# An antibody Fv against a Vibrio helix-turn-helix protein

An aspartate sits in a loop of our target, a helix-turn-helix domain protein from Vibrio, and both antibody chains reach toward it. What belongs around that charge, and on the hydrophobic surface beside it?

Target sequence: MKTNEHEQQSEPLYISDEQIRDLLDISQPTLWRLTKNGGLPESISGMRGKRPYAKFKAWAIERGMMTATQFLRL

Starting Fv: VH: EVQLVESGGGLVQPGGSLRLSCAASGFPFSHFIMNWVRQAPGKGLEWVGQIYTQDGITTTHYAESVKGRFTISRDDSKNSLYLQMNSLKTEDTAVYYCARSKVQNKSLNYWGQGTTVTVSS VL: DIVMTQTPLSLSVTPGQPASISCKSSQSLVNIFDIILLNWVLQKPGQSPQRLIYEASTRASGVPDRFSGSGSGTDFTLKISRVEAEDVGVYYCMQSLSLITFGQGTKLEIK

A model of the two together, with the target as the first chain:
Amino acid sequence: MKTNEHEQQSEPLYISDEQIRDLLDISQPTLWRLTKNGGLPESISGMRGKRPYAKFKAWAIERGMMTATQFLRL
Amino acid sequence: EVQLVESGGGLVQPGGSLRLSCAASGFPFSHFIMNWVRQAPGKGLEWVGQIYTQDGITTTHYAESVKGRFTISRDDSKNSLYLQMNSLKTEDTAVYYCARSKVQNKSLNYWGQGTTVTVSS
Amino acid sequence: DIVMTQTPLSLSVTPGQPASISCKSSQSLVNIFDIILLNWVLQKPGQSPQRLIYEASTRASGVPDRFSGSGSGTDFTLKISRVEAEDVGVYYCMQSLSLITFGQGTKLEIK
Repeated sequence: MKTNEHEQQSEPLYISDEQIRDLLDISQPTLWRLTKNGGLPESISGMRGKRPYAKFKAWAIERGMMTATQFLRL
Repeated sequence: EVQLVESGGGLVQPGGSLRLSCAASGFPFSHFIMNWVRQAPGKGLEWVGQIYTQDGITTTHYAESVKGRFTISRDDSKNSLYLQMNSLKTEDTAVYYCARSKVQNKSLNYWGQGTTVTVSS
Repeated sequence: DIVMTQTPLSLSVTPGQPASISCKSSQSLVNIFDIILLNWVLQKPGQSPQRLIYEASTRASGVPDRFSGSGSGTDFTLKISRVEAEDVGVYYCMQSLSLITFGQGTKLEIK
């Protein structure tokens, strides 16, 4: 793939529930509780266990769960 | 594969100094809180201290039993954690473990194999 | 400092029988995100400690389902439904809400 001369976002489009649990070291029930009552972005319709990466990043930084620097080092 | 490998243990006299190292690999070291935990012979686990560096700002915490004598540092460019132990006492004799945790859930989710420090005349 | 109290300190169990270990904290272990910061750690003979349970009831990867954790607030329990020979070792409860404090440990032996 040699089309990286564009200034497009290099971040993933999606992040899985497993990836979120690993990043935050939390259980699946805690992930669901944060989704229901904690503002964690919901799974994409039709894509079980996949969430919008950019929304997750914004949420995690806003809530103090992760820092912008930690996302740059992913 | 996540690895944490402690080194630098040995025999030292009371009042002496020793520096322990923990070499990390297989994970983004700078994202983690790093901890030292010790275990005296035949005794339980005792947390020693932790270090976290966020955006160039380093925060350390120590158990009261080691405060002022031990200093924790890290070098994220070398994936290394250090414990400088000064004014050592016989009660500091223990196996020293490094262990990692995340900021959000501070559970110690991976432990090294330990290095032995013996403080004896 | 948060004090962690384990009972019993020693437990001798016939293989195939259940075991139960109690842990009490001097204060609630729930953080502002409703995460319960109570953990169980196992140290098998001659080995370094390993995480067994986190968030009071969630098994770490690779931990058999015969291990279960429960409790909330200040009272917590680790249960092994059927003890096996490989389960021998020392079990520690550990709080991670305010720094880190371990219980005294419970030595599990096979009789």

Numbering is sequential along each chain. H: and L: mark the binder's heavy and light chains, and target residues have no prefix. That aspartate, Asp25, starts out hydrogen-bonded to H:Asn105 and H:Asn109 and salt-bridged to L:Arg51.

Every structure and outcome here is a computed prediction, with no laboratory measurement behind it. Each trial is compared with the working design, the best variant up to that point.

## 1. H:P28N/H:Q104L

What happens when H:P28N in CDR-H1 is paired with H:Q104L in CDR-H3? The predicted gain is large, and this becomes the working design. H:Asn28 hydrogen-bonds to the Arg73 backbone, where proline had no lasting contact. H:Leu104 gives up glutamine's bond to the Met65 backbone but lies against Leu24, Met65 and now Ile26. Leucine plausibly suits this hydrophobic patch, though neither replacement can be credited alone.

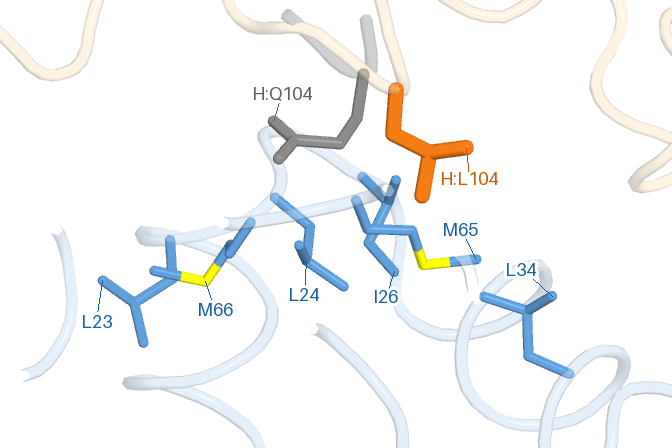
H:Q104L near Leu24, Ile26 and Met65, with the old side chain gray, the new one orange and target residues blue. Only one of the repeated predictions is pictured each time, with dashes for its possible hydrogen bonds; some don't hold up in repeat predictions, and the text doesn't count them.

## 2. H:Q54K

Does H:Q54K in CDR-H2 make a difference? It is predicted to stabilize the complex and is carried forward. Lysine rests against Thr67 just as glutamine did, so the contacts leave the gain unexplained.

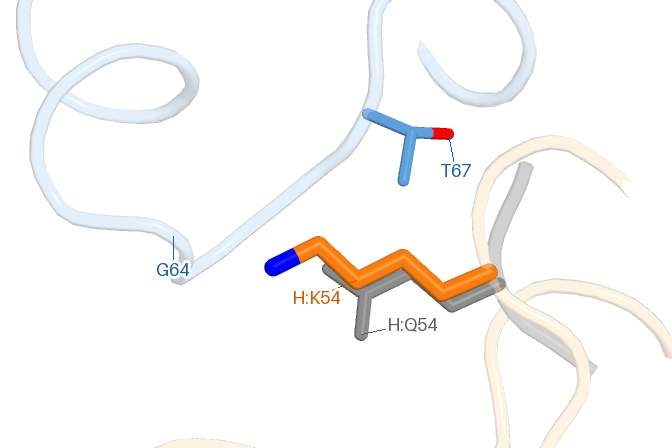
H:Q54K beside Gly64 and Thr67.

## 3. H:N105F

How does CDR-H3 take to H:N105F? The variant comes out far behind in the prediction. Asparagine lay against Asp25 and bonded to its backbone, which a phenyl ring cannot do. That may explain the loss, but the new residue's position is uncertain.

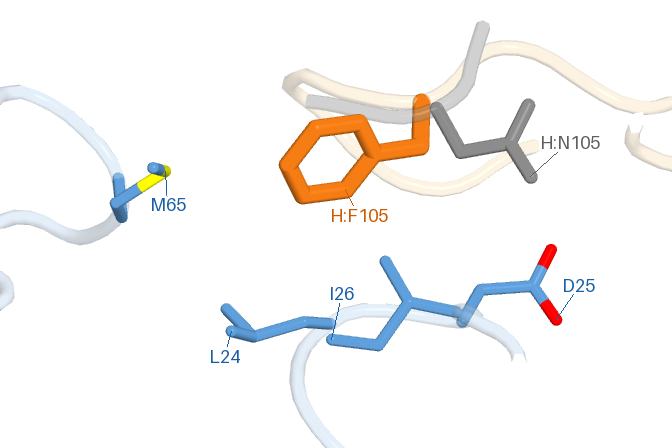
H:N105F with Leu24, Asp25 and Ile26.

## 4. H:H31E

What about an acid in CDR-H1, H:H31E? We get a large predicted loss. Histidine leaned on Gln70 and bonded to its backbone. Glutamate keeps only a hydrogen bond to Gln70 from its own backbone, suggesting that the ring's fit matters.

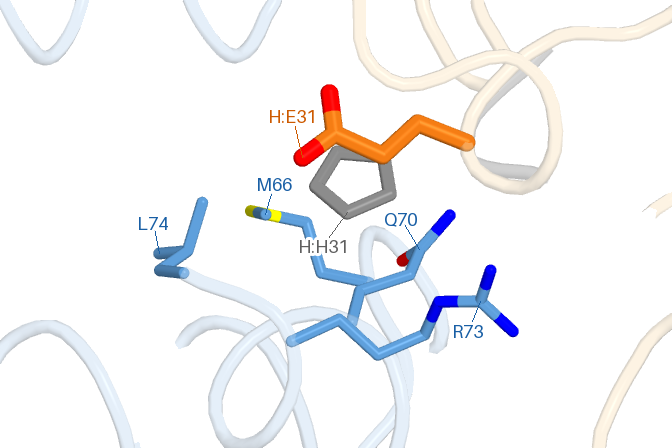
H:H31E near Gln70, Arg73 and Leu74.

## 5. H:K102F

Suppose CDR-H3 trades a charge for a ring, with H:K102F? This is expected to be a much weaker binder. Phenylalanine still touches Leu23, Leu24 and Asp25, but lacks lysine's hydrogen bond to the Leu23 backbone, a likely cost. Farther off, H:Tyr52 loses its bond to Gln70.

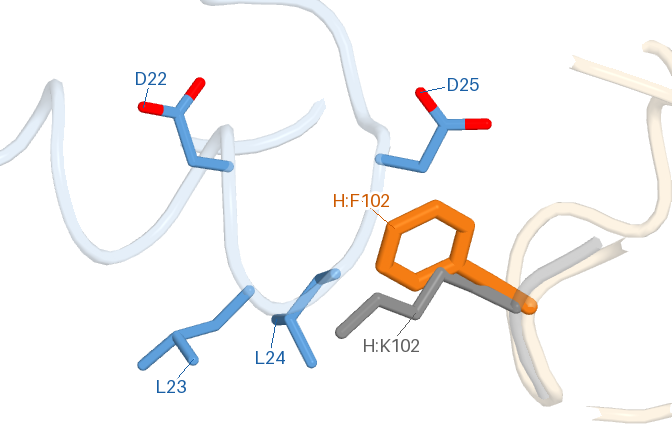
H:K102F along Asp22, Leu23, Leu24 and Asp25.

## 6. L:T58L

Where would you place L:T58L, in CDR-L2? Far behind, according to the prediction. Threonine sat against Ser27, while leucine cannot be placed reliably. Perhaps a small polar neighbor suits that serine better.

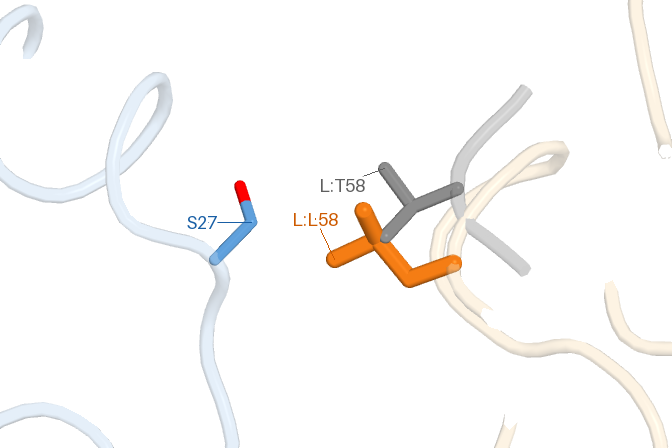
L:T58L beside Ser27.

## 7. H:N109R

What does a positive charge do in CDR-H3 with H:N109R? It is predicted to destabilize the complex greatly. Arginine exchanges asparagine's hydrogen bond to Asp25 for salt bridges with Asp22 and Asp25, but H:His31 and H:Tyr52 lose their bonds to Gln70. Accommodating the longer side chain may shift the binder.

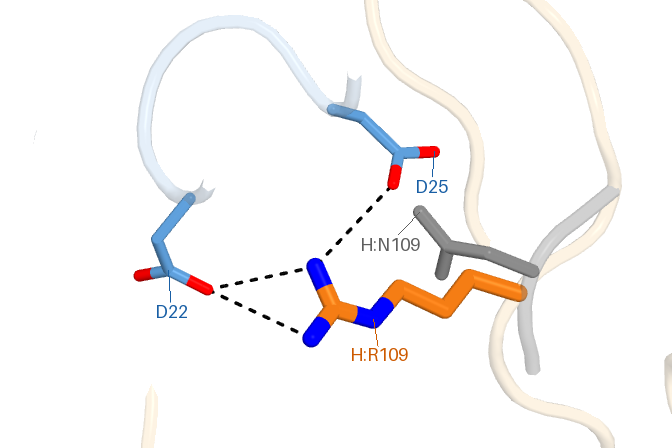
H:N109R with Asp22 and Asp25.

## 8. H:H31S/H:K54I

How do H:H31S/H:K54I fare together? The predicted loss is large. Histidine had engaged Gln70 and lysine Thr67, and neither newcomer has a dependable modelled position. This trial alone cannot separate their effects.

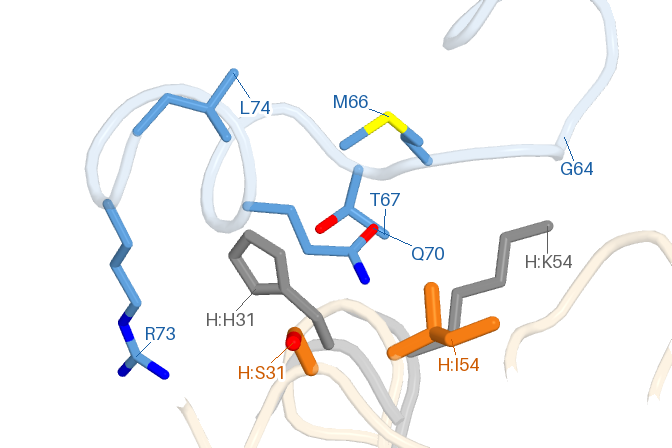
H:H31S/H:K54I near Thr67, Gln70 and Arg73.

## 9. H:L104W

What does the hydrophobic patch make of H:L104W? A much weaker binder is expected. Tryptophan keeps Ile26 and Met65 and reaches Leu34, but both it and H:Lys102 are now out of touch with Leu24. The ring may be too bulky to sit where leucine does.

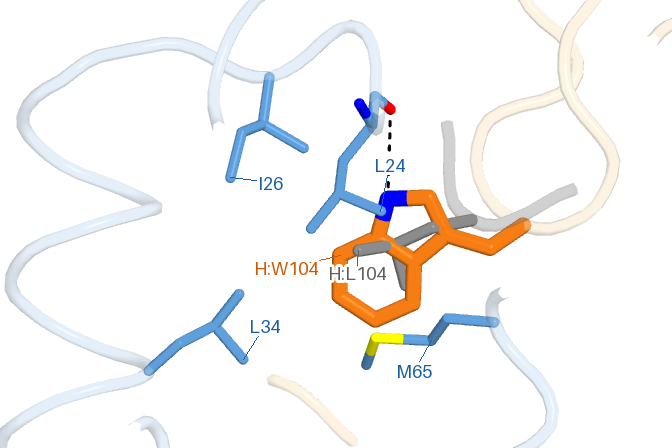
H:L104W among Leu24, Ile26, Leu34 and Met65.

## 10. H:H31S

And H:H31S by itself? It comes out behind in the prediction. Serine still touches Gln70 but loses the bond to its backbone, perhaps for lack of reach. The drop is milder than in trial 8, suggesting that H:K54I added harm there.

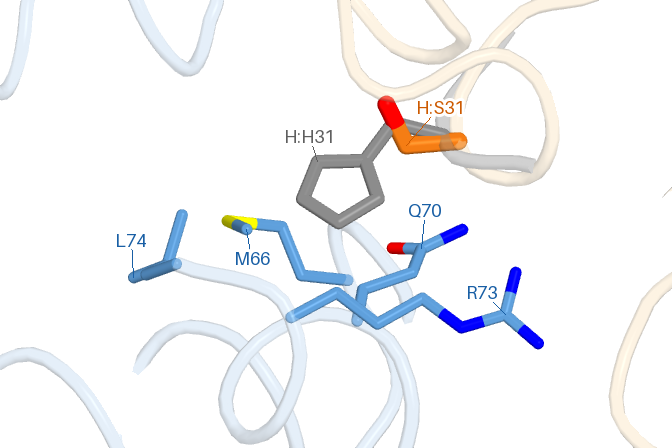
H:H31S with Gln70, Arg73 and Leu74.

## 11. H:Y52Q/H:K102R

What do you expect of H:Y52Q/H:K102R? The prediction is about level, so the working design stays. In CDR-H2, H:Gln52 drops tyrosine's bond to Gln70. H:Arg102 preserves the Leu23 backbone bond and adds a backbone bond and a salt bridge with Asp22. A loss and a gain may cancel, but neither replacement is tested alone.

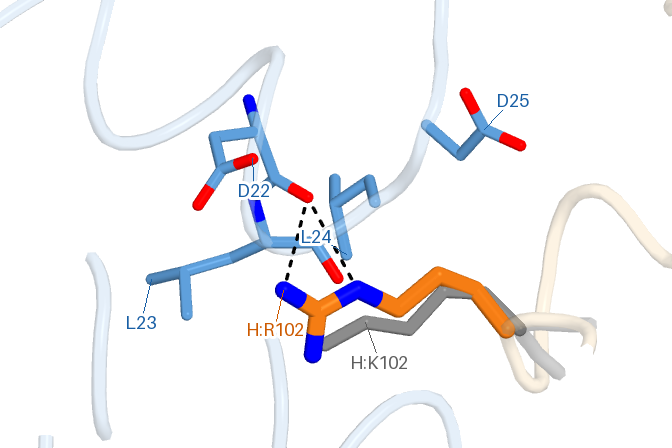
H:K102R beside Asp22, Leu23 and Asp25.

## 12. H:K102F/H:V103F

How about neighboring rings in CDR-H3, H:K102F/H:V103F? They bring a large predicted loss. The Leu23 backbone bond disappears, as do the bonds from H:His31 and H:Tyr52 to Gln70. H:Phe103, like valine, only grazes the target. Since H:K102F already fares badly alone, its partner's effect is unclear.

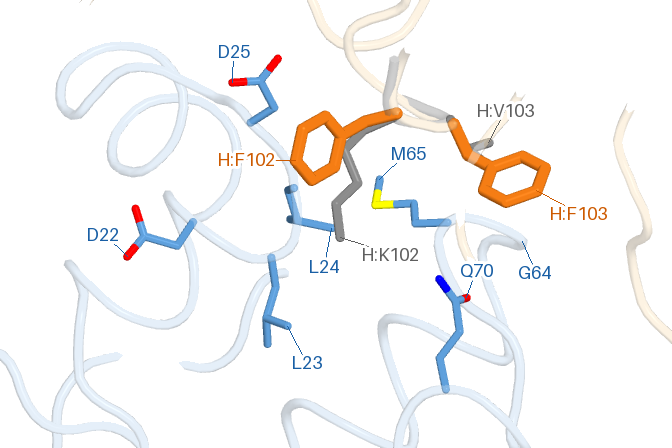
H:K102F/H:V103F near Leu23, Asp25, Met65 and Gln70.

## 13. H:K102M

Can a flexible, uncharged chain serve here, as in H:K102M? This variant is expected to bind far more weakly. Its placement is unresolved, but methionine resembles lysine in shape while lacking the amine, which suggests that the charge or the bond to Leu23 matters.

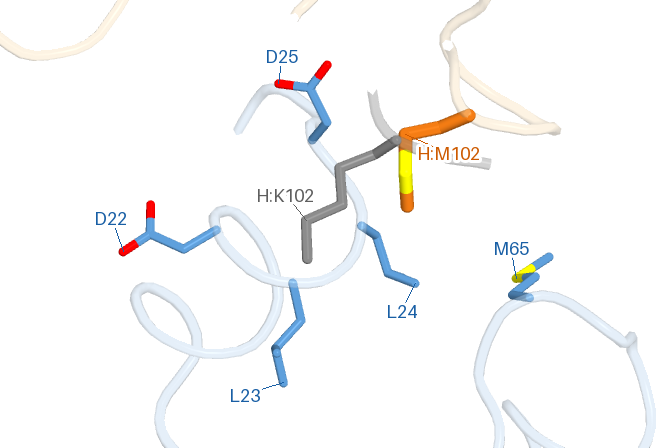
H:K102M with Asp22, Leu23 and Asp25.

## 14. H:H31Y/L:E55V

What if both chains change, with H:H31Y/L:E55V? The pair falls far behind in the prediction, and neither residue can be located with confidence. In CDR-L2, L:Glu55 had hydrogen-bonded to Ser27 and Thr30, which valine's side chain cannot do. Tyrosine may also disturb the contact with Gln70, so either could be responsible.

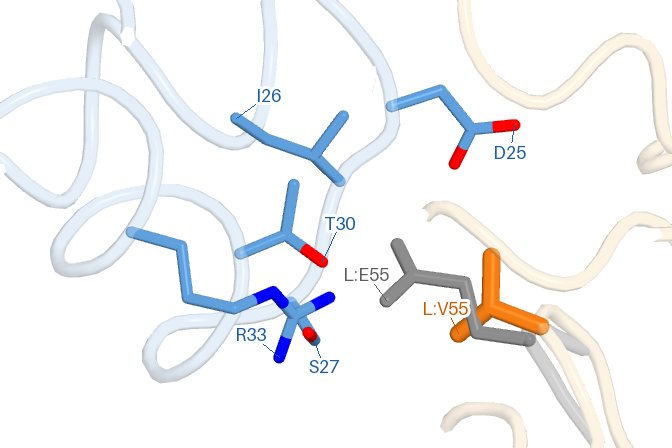
L:E55V near Ser27 and Thr30, with the variant laid onto the earlier design's pose.

## 15. L:E55D

Does a shorter acid, L:E55D, change the picture? It is predicted to destabilize the complex severely. Aspartate's position is uncertain, but because the charge is unchanged, glutamate's reach to Ser27 and Thr30 is probably important.

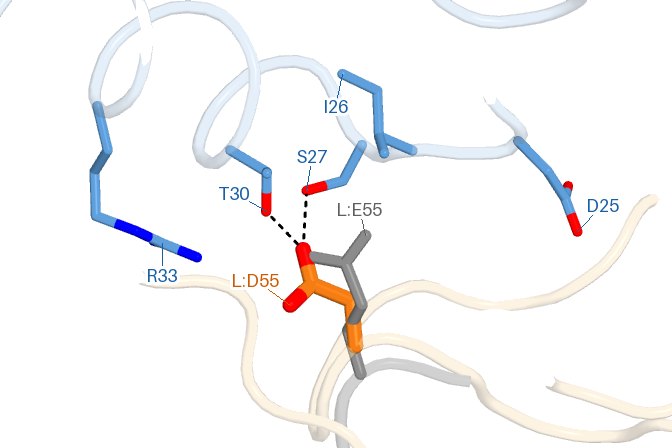
L:E55D with Ser27, Thr30 and Arg33.

## 16. H:K102V/H:S107H

What comes of H:K102V/H:S107H in CDR-H3? The result is a large predicted loss. H:His107 hydrogen-bonds to Asp25, which serine only brushed, but H:Val102 lets go of Leu23 and Leu24. The new bond apparently cannot make up for what is lost.

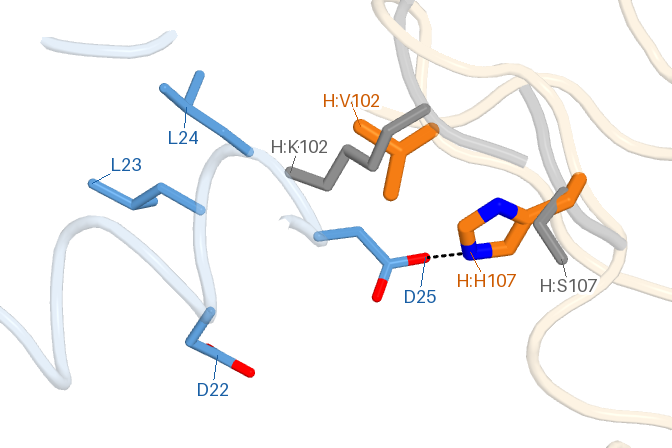
H:K102V/H:S107H along Leu23, Leu24 and Asp25.

## 17. L:I35L

Does moving a branch in CDR-L1, with L:I35L, matter? The prediction is essentially unchanged, and isoleucine stays. Both isomers rest on Thr30, which seems to tolerate either shape.

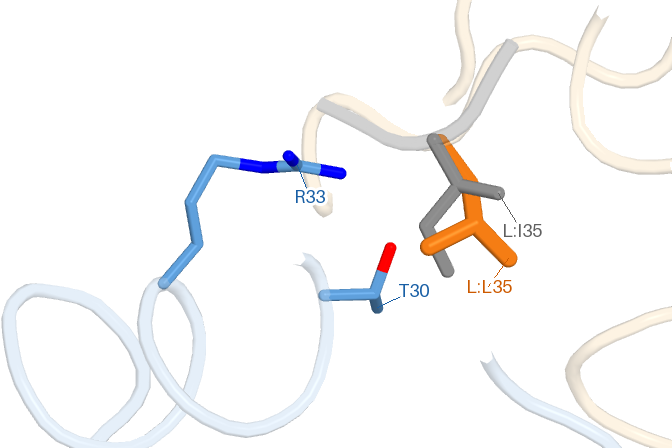
L:I35L beside Thr30 and Arg33.

## 18. L:F33Y

What does an added hydroxyl do in CDR-L1, with L:F33Y? It gives a predicted gain and joins the working design. Tyrosine covers Leu34 and Met65 as phenylalanine did, so local contacts do not explain the result. Across the interface, H:His31 gains a bond to the Arg73 backbone and contact with Leu74, which may contribute.

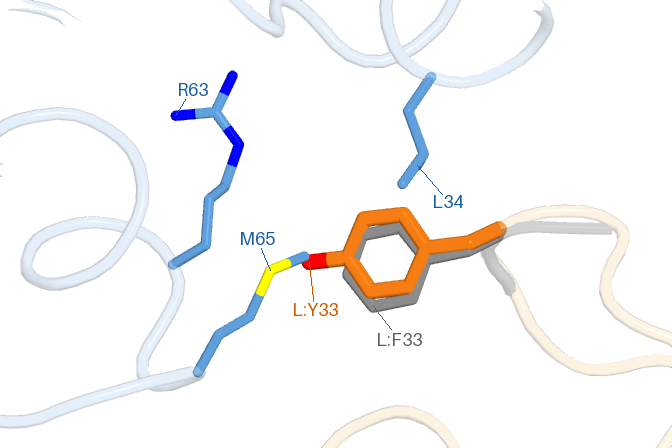
L:F33Y near Leu34, Arg63 and Met65.

## What does this target want?

The best design overall carries H:P28N/H:Q54K/H:Q104L/L:F33Y and is expected to be a much stronger binder than the start.

Final Fv: VH: EVQLVESGGGLVQPGGSLRLSCAASGFNFSHFIMNWVRQAPGKGLEWVGQIYTKDGITTTHYAESVKGRFTISRDDSKNSLYLQMNSLKTEDTAVYYCARSKVLNKSLNYWGQGTTVTVSS VL: DIVMTQTPLSLSVTPGQPASISCKSSQSLVNIYDIILLNWVLQKPGQSPQRLIYEASTRASGVPDRFSGSGSGTDFTLKISRVEAEDVGVYYCMQSLSLITFGQGTKLEIK

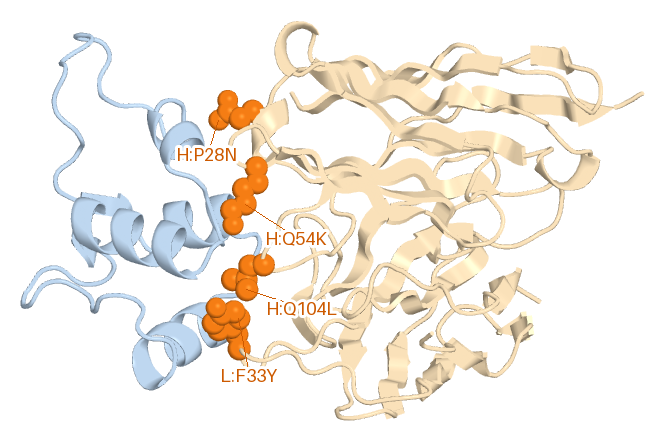
The whole final complex, with the target pale blue, the binder pale orange and side chains that differ from the start as orange spheres.

Around Asp25, the predictions favor well-fitted polar side chains: H:Asn105, H:Asn109 and, at H:102, a positive hydrogen-bond donor for the Leu23 backbone. Lysine fills that role, and arginine may too. Over Leu24, Ile26, Leu34 and Met65, they favor a medium-sized hydrophobic residue, H:Leu104, alongside the aromatic L:Tyr33.

Near Ser27 and Thr30, the predicted preference is for the long acid L:Glu55 and the small L:Thr58. From Thr67 to Leu74, it is for H:His31 and H:Lys54, accompanied by hydrogen bonds from H:Asn28 and H:Tyr52 whose separate worth is untested.

The predictions argue against hydrophobic replacements at H:102, H:105 and L:58, tryptophan at H:104, arginine at H:109, a shorter acid at L:55 and giving up H:His31. Even a new salt bridge has to be weighed against the contacts lost elsewhere.